The target is cytidine deaminase from Halodesulfurarchaeum formicicum.

Target sequence: MDELLNAAREAVSKAYVPYSEYAVGAAIETAAGGVYTGANLEVSNYSNSLHAEEVALSRALMDGHEEFDRIAVSSEAGDGPTPCGMCRQTLSEFAGPDFEVIADAPDGPETYRLGELLPHAFSGANLGVE

Starting binder sequence: GKEEKLKKDKEKLLALKQLLEASKDMYDYEMGVVFYGIEKNKGKATKAQEEWYEAGIKQNNERYERNKAVLEALIKEQEEIVAAQ

Computed backbone of the complex, before any changes:
Amino acid sequence: MDELLNAAREAVSKAYVPYSEYAVGAAIETAAGGVYTGANLEVSNYSNSLHAEEVALSRALMDGHEEFDRIAVSSEAGDGPTPCGMCRQTLSEFAGPDFEVIADAPDGPETYRLGELLPHAFSGANLGVE
Amino acid sequence: GKEEKLKKDKEKLLALKQLLEASKDMYDYEMGVVFYGIEKNKGKATKAQEEWYEAGIKQNNERYERNKAVLEALIKEQEEIVAAQ
Repeated sequence: MDELLNAAREAVSKAYVPYSEYAVGAAIETAAGGVYTGANLEVSNYSNSLHAEEVALSRALMDGHEEFDRIAVSSEAGDGPTPCGMCRQTLSEFAGPDFEVIADAPDGPETYRLGELLPHAFSGANLGVE
Repeated sequence: GKEEKLKKDKEKLLALKQLLEASKDMYDYEMGVVFYGIEKNKGKATKAQEEWYEAGIKQNNERYERNKAVLEALIKEQEEIVAAQ
């Protein structure tokens, strides 16, 4: 089993999901080879809830990492989620089209390139910010 | 020049359309999470859980409709920019 995917699976137990009980774990690998995990966080007002991918990315950014190679995502339900469309947009701020996304699918890991999932990413170039 | 500007304007149009699709994907994902909770706790949901599900449905609908309206307006404006060239 891929070590990154195993880290994502282990992170699932750290989710705070008292409302949906849909626990998700994520693990992001930096270009330097470091691994940062995150799990989703549900809060009572709903809208301030955070996705596992956002938590993992934020932890890596706080340690000063700016370049990333891949992310793995796993759910306790075993349904094999990929990052939602908005998390794909967030990831594209820090990663290129070759960034690898590993989904923990029920029939075995499935790997995608971010560019396949988000071929026309909105970016700073579209706003004139490079 | 003119060809480079048109290419960039068309690329922005595609990116806006992709963002609208991403917004719909987020809506579907978030509603899926809410309904997963509803089904998992059917017959035994706490009051706090029930309020969370109601809030989730309402807020996901409102957020998506707001995002869709903004993005559709931006897409229409960008289509006019491209068509003027």

Every structure and every effect on binding described here came from computation, not from experiment.

## Trial 1: positions 16 and 19

The mutations p.Leu16Tyr and p.Leu19Asn replaced two binder leucines that lay against target Phe122, with Leu19 also reaching target Gln89. The pair was predicted to be tolerated, and the parent sequence was kept. Tyr16 stayed on Phe122, perhaps offsetting the polar Asn19, which only grazed target Met86 and Gln89.

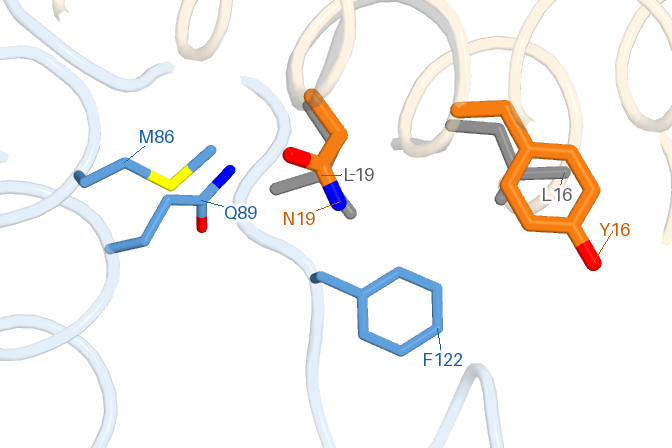
The mutations p.Leu19Asn and p.Leu16Tyr are shown with target Met86, Gln89 and Phe122, with old side chains gray, new ones orange and target residues blue. These views use one predicted model apiece and draw its polar contacts as dashes; the text counts only contacts that most of the models share.

## Trial 2: positions 30 and 56

Here p.Glu30Asn shortened a side chain that hydrogen-bonded to target Tyr46 and His51, while p.Gly56Tyr put a ring where glycine had skimmed Tyr46. The modelled interface deteriorated sharply, and both were dropped. Asn30 bonded only to His51. Tyr56 met Tyr46, but binder Val34 lost it, suggesting that crowding may have compounded the missing bond.

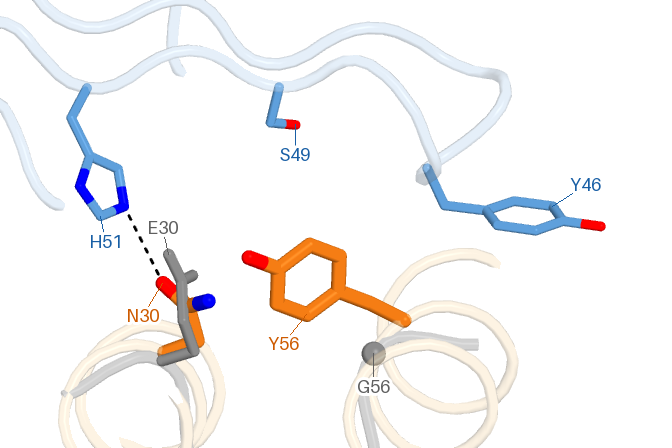
Binder p.Glu30Asn and p.Gly56Tyr appear with target Tyr46, Ser49 and His51.

## Trial 3: positions 25 and 40

Binder Asp25, bonded to the backbone of target Gly85, and Lys40, resting on target Glu21, underwent p.Asp25Asn and p.Lys40His. The prediction hardly moved, so the parent sequence stayed. Asn25 kept the backbone bond, which apparently needed no charge, and His40 hydrogen-bonded to Glu21.

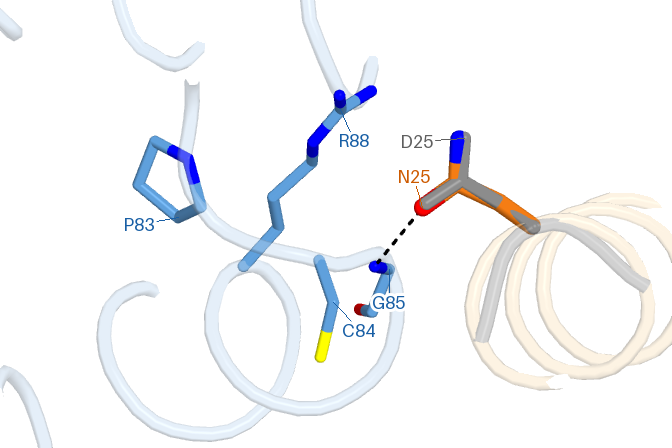
Binder p.Asp25Asn is drawn beside target Cys84, Gly85 and Arg88.

## Trial 4: positions 33, 53 and 81

This trial combined p.Val33Lys, p.Tyr53Phe and p.Ile81Lys. Val33 had touched target Tyr22, Tyr53 had lain against target Tyr19 and bonded to its backbone, and Ile81 had no stable partner. The set came out level in the prediction and was not adopted. Lys33 reached target Ser20 and Tyr22, while Lys81 remained free. Phe53 lost the bond but kept the packing, hinting that the ring mattered more than the hydroxyl.

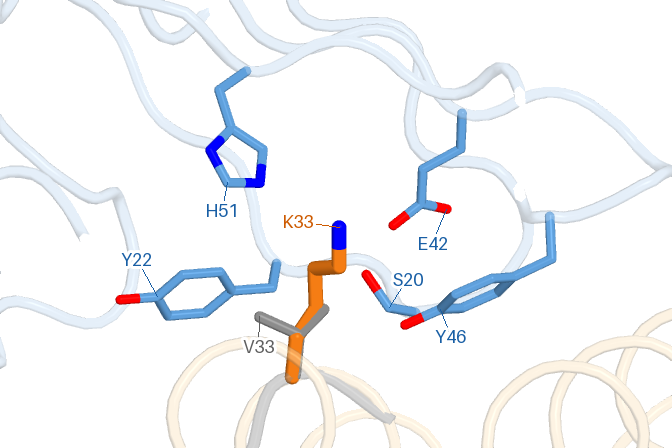
Binder p.Val33Lys is shown near target Ser20, Tyr22 and Tyr46.

## Trial 5: positions 30 and 37

With p.Glu30Arg and p.Gly37Asp, the binder reversed the charge facing target Tyr46 and His51 and enlarged a glycine that brushed target Tyr19 and Ser20. The pair was predicted to be severely damaging and was discarded. The binder could not be placed reliably, so contacts offered no explanation, although either larger side chain might have been hard to accommodate.

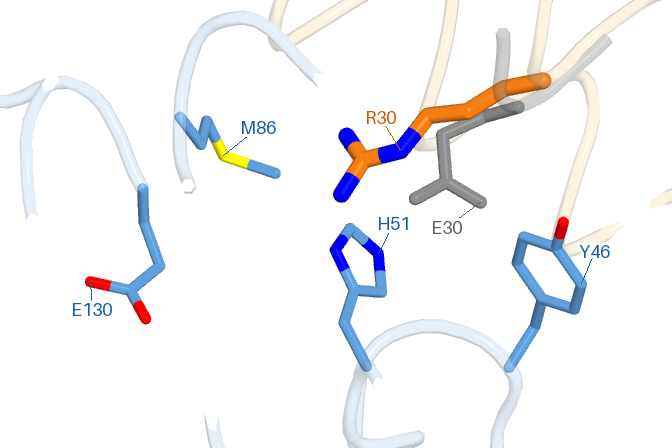
Binder p.Glu30Arg appears with target Tyr46, His51 and Met86.

## Trial 6: positions 26, 29 and 53

The mutations were p.Met26Tyr, p.Tyr29Leu and p.Tyr53Lys. Met26 had contacted target Cys84 and Met86, Tyr29 target His51 and Cys84, and Tyr53 target Tyr19. The variant fell far behind in the prediction and was set aside. Tyr26 met His51 and Met86, but Leu29 retained only Cys84, and Lys53 lost hold of the target. Removing two interface rings was a plausible cause.

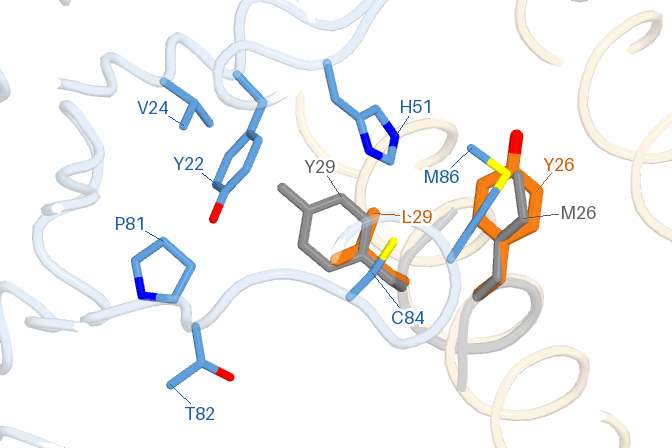
Binder p.Tyr29Leu and p.Met26Tyr are drawn with target His51, Cys84 and Met86.

## Trial 7: positions 22, 26 and 33

Next came p.Ala22Asp beside target Gly85, p.Met26Glu beside target Cys84 and Met86, and p.Val33Ile beside target Tyr22. The modelled interface improved, and all three entered the parent sequence. Asp22 added a hydrogen bond to target Gln89, Glu26 kept Met86, and Ile33 stayed on Tyr22. Binder Gln18 also bonded to the backbone of target His120. The added bonds may have helped, but no single mutation could be credited.

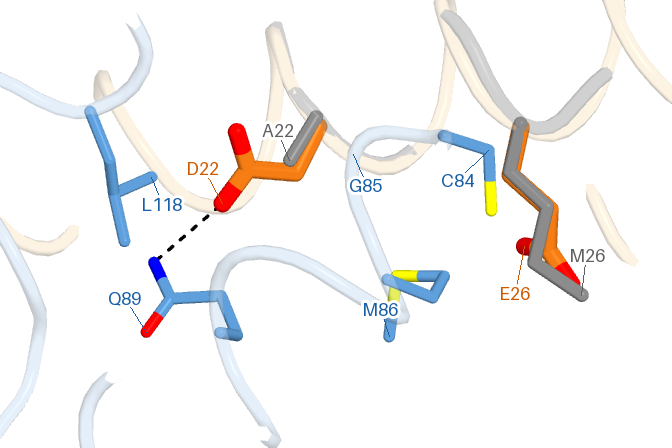
Binder p.Ala22Asp and p.Met26Glu are shown with target Gly85, Met86 and Gln89.

## Trial 8: positions 33 and 49

The reversion p.Ile33Val, at target Tyr22, accompanied p.Gln49Leu, which replaced a residue touching target Tyr19 and bonded to the backbone of target Pro18. Together they were expected to hurt, and neither was retained. Both kept their tyrosine contacts, but leucine's side chain could not hydrogen-bond, and binder Tyr53 no longer packed against Tyr19. A looser grip on this loop may have been responsible.

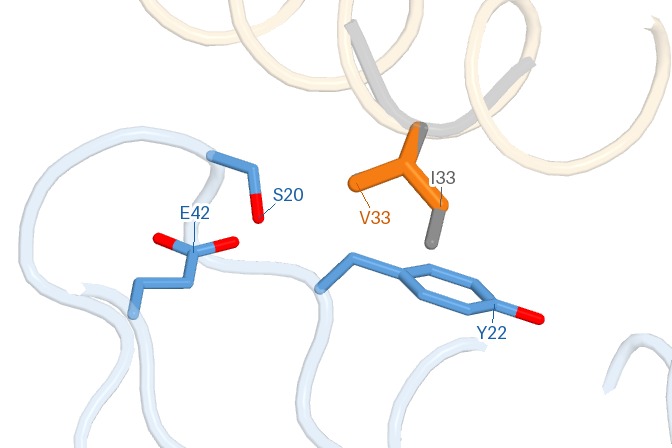
Binder p.Ile33Val appears beside target Ser20, Tyr22 and Glu42.

## Trial 9: positions 16 and 29

In p.Leu16Gln and p.Tyr29Thr, the binder exchanged a leucine now only grazing target Phe122 and a ring against target His51 and Cys84. The result came out behind in the prediction, leaving the parent sequence unchanged. Gln16 had no lasting contact, and binder Leu14, Ala15 and Gln18 lost packing along target residues 118 to 122. Thr29, like leucine earlier, missed His51, suggesting that this position needed a ring's reach.

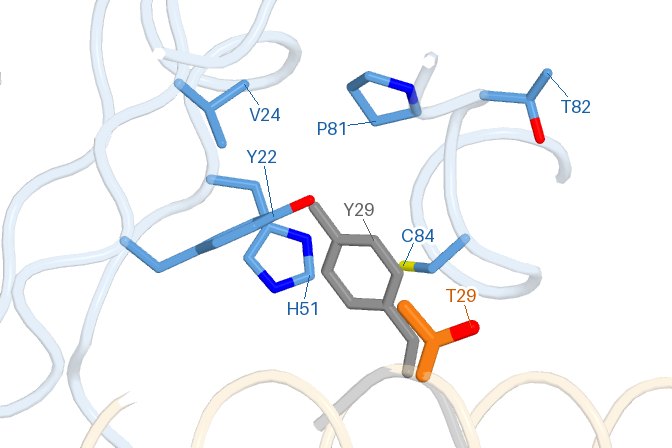
Binder p.Tyr29Thr is drawn with target Tyr22, His51 and Cys84.

## Trial 10: positions 15 and 63

The mutation p.Ala15Leu enlarged a residue against target Phe122, and p.Arg63Glu reversed a charge with no steady partner. They were predicted to be damaging and were dropped. Leu15 added target Ala121 and Asn126, yet binder Leu19 lost target Gln89 and binder Glu30 lost its bond to target Tyr46. The extra bulk may have shifted the helix, trading established contacts for new ones.

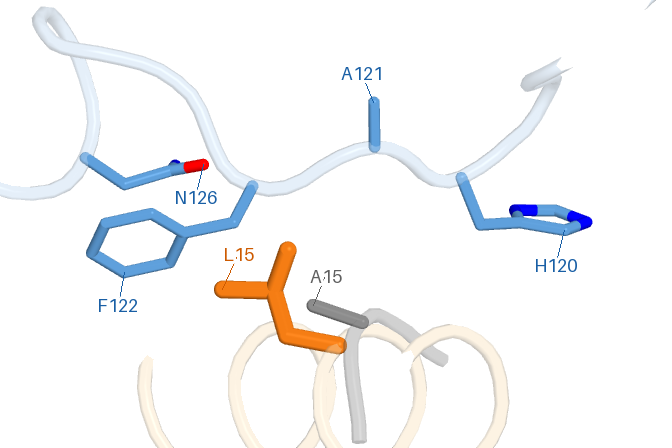
Binder p.Ala15Leu is shown with target Ala121, Phe122 and Asn126.

## Trial 11: positions 30 and 52

Here p.Glu30Asn, facing target Tyr46 and His51, was paired with p.Trp52Asn. Trp52 had spanned target Tyr19, Ser20, Glu42, Ser44 and Tyr46 and bonded to the backbone of target Val43. The modelled interface deteriorated greatly, and the parent sequence stood. Asn30 again bonded only to His51. Asn52 bonded to Tyr46 and the Ser44 backbone but covered less surface, and binder Gln49 and Tyr53 lost their backbone bonds. A small amide probably could not replace the broad indole.

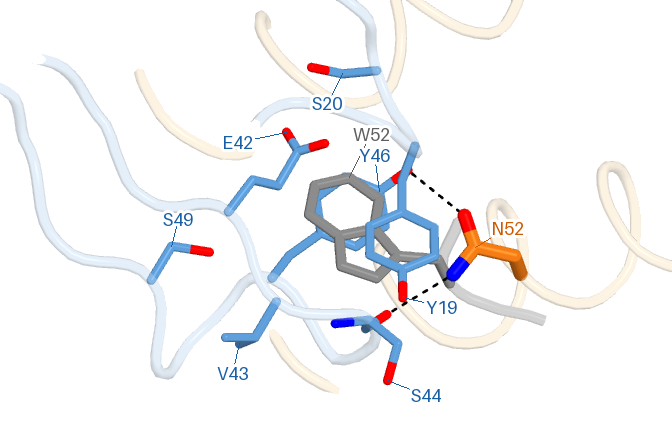
Binder p.Trp52Asn appears among target Tyr19, Val43, Ser44 and Tyr46.

## Trial 12: positions 30 and 53

The mutations p.Glu30Arg and p.Tyr53Leu altered the binder's partners for target Tyr46 and His51 and for target Tyr19, respectively. This variant lagged in the prediction and was not kept. Arg30 and Leu53 only skimmed those residues. The lost hydrogen bonds and ring packing seemingly outweighed gains elsewhere, including a salt bridge from binder Lys8 to target Glu130.

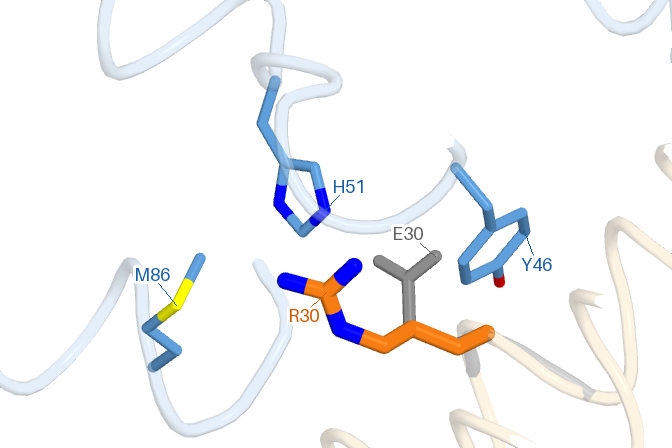
Binder p.Glu30Arg is drawn with target Tyr46, His51 and Met86.

## Trial 13: positions 22, 40 and 48

This trial made p.Asp22Lys at target Gly85 and Gln89, p.Lys40Arg at target Glu21, and p.Ala48Leu at the fringe of target Tyr19. The combination was expected to hurt and was abandoned. Arg40 formed a salt bridge with Glu21, and Leu48 remained marginal. Lys22 lacked the bond to Gln89, and binder Gln18, Leu19 and Asp25 each lost a contact, so the long lysine may have unsettled its neighbours.

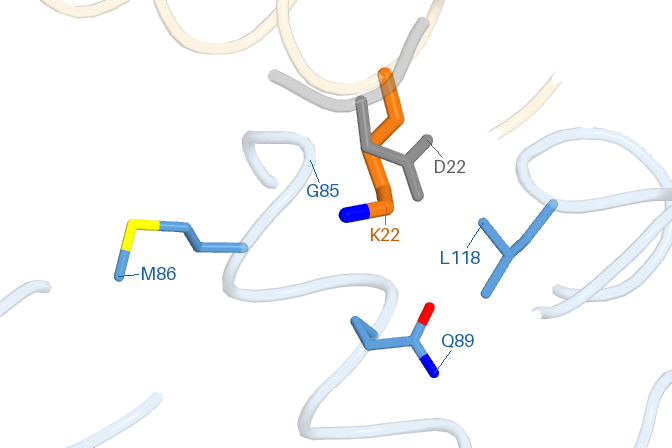
Binder p.Asp22Lys is shown beside target Gly85, Met86 and Gln89.

## Trial 14: positions 22 and 81

With p.Asp22Asn, the binder neutralized a residue touching target Gly85 and bonded to target Gln89, while p.Ile81Lys changed one with no stable partner. The pair was predicted to be advantageous and joined the parent sequence. Asn22 kept only Gly85, and Lys81 just reached target Glu130. These contacts did not explain the gain, though a more positive binder might have suited this acidic target.

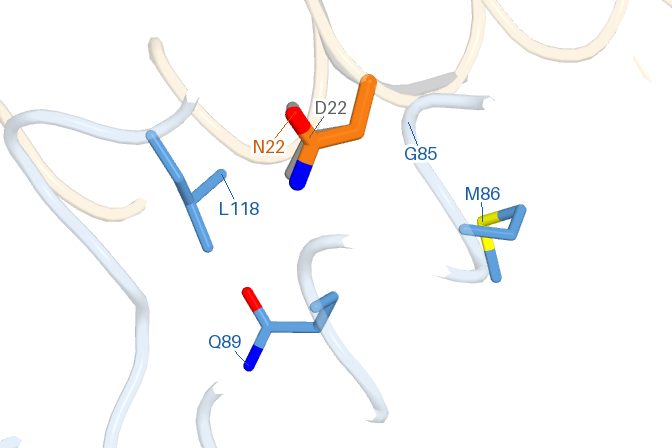
Binder p.Asp22Asn appears with target Gly85, Met86 and Gln89.

## Trial 15: positions 9, 14 and 26

The mutations were p.Asp9Asn, at a residue without steady contacts, p.Leu14Pro, against target His120, and p.Glu26Lys, against target Met86. The modelled interface deteriorated, and none was carried forward. Asn9 grazed target Val129, Pro14 kept His120, and Lys26 added target Cys84. The contacts revealed no cause, but proline lacks a backbone NH and may have strained the helix.

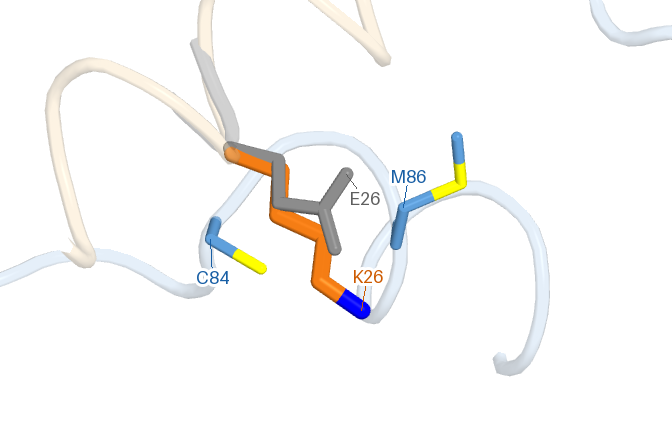
Binder p.Glu26Lys is drawn with target Cys84 and Met86.

## Trial 16: positions 9 and 26

Here p.Asp9Gly removed a side chain with no steady partner, and p.Glu26Tyr placed a ring by target Met86. The variant came out ahead in the prediction and became the parent sequence. Tyr26 contacted target His51 as well as Met86, and Gly9 brushed target Val129. Binder Lys12 bonded to the Val129 backbone, and binder Lys81 settled against target Glu130. Either mutation could have helped, and the result suggested that Tyr26 had not been the main problem in trial 6.

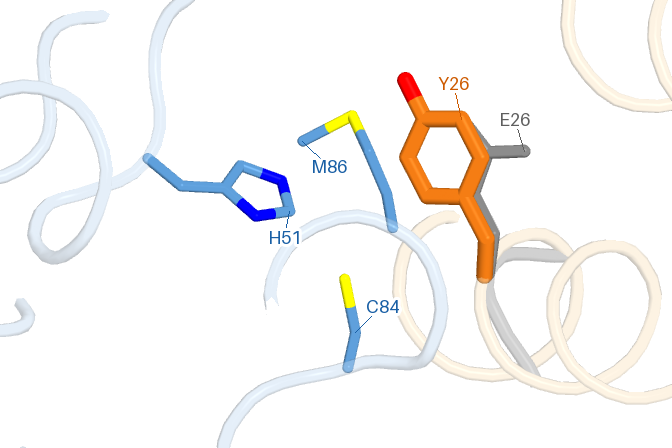
Binder p.Glu26Tyr is shown with target His51, Cys84 and Met86.

## Trial 17: positions 8, 41 and 59

This trial combined p.Lys8Glu, p.Asn41Lys and p.Gln59Glu. Lys8 had rested on target Val129, Asn41 had bonded to target Glu21, and Gln59 had touched target Tyr46 and bonded to target Ser47 and the Asn45 backbone. The set was predicted to be damaging and was not adopted. Lys41 made a salt bridge with Glu21, but Glu8 scarcely reached Val129 and Glu59 held only Ser47. Losing glutamine's amide donor probably cost the Asn45 bond.

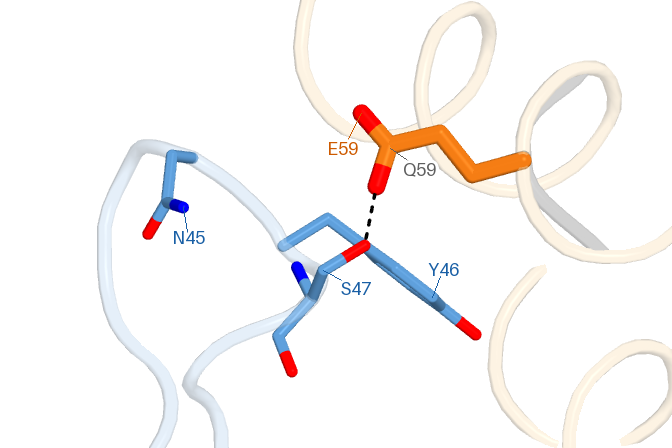
Binder p.Gln59Glu appears with target Asn45, Tyr46 and Ser47.

## What the predictions favored

The best design came from trial 16 and was far ahead of the start in the prediction, with a confidently modelled interface. It carried p.Asp9Gly, p.Ala22Asn, p.Met26Tyr, p.Val33Ile and p.Ile81Lys.

Final binder sequence: GKEEKLKKGKEKLLALKQLLENSKDYYDYEMGIVFYGIEKNKGKATKAQEEWYEAGIKQNNERYERNKAVLEALIKEQEEKVAAQ

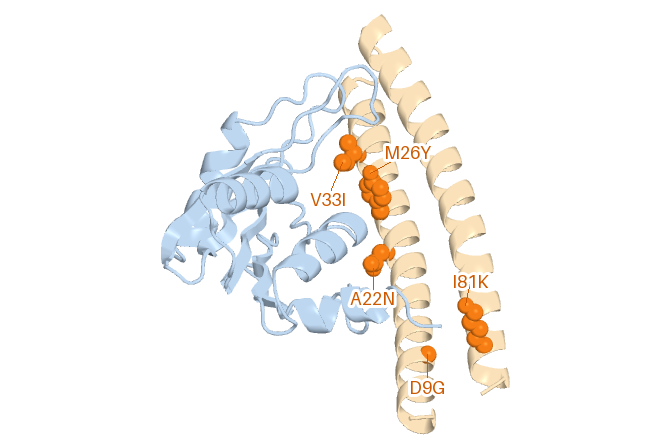
The whole final complex is shown with the target pale blue, the binder pale orange and side chains that differ from the start as orange spheres.

Because mutations were always made in groups, each preference remained an inference. The predictions favored aromatic binder residues on the target's loops: Tyr26 and Tyr29 around target His51, Trp52 between target Tyr19 and Tyr46, and a ring at 53 against target Tyr19. They also favored well-matched hydrogen bonds, from binder Glu30 to target Tyr46 and His51, and from binder Gln49, Gln59 and Asp25 (or asparagine) to the target backbone.

Compact side chains suited binder position 15, against target Phe122, and position 22, against target Gly85. Isoleucine at 33 covered target Tyr22, and lysines at 8, 12 and 81 met the target's C-terminal tail. The predictions argued against replacing Glu30, removing the rings at 29, 52 or 53, enlarging Ala15, Gly37 or Gly56, and putting proline in the first helix. New salt bridges did not rescue variants that gave up established packing and hydrogen bonds.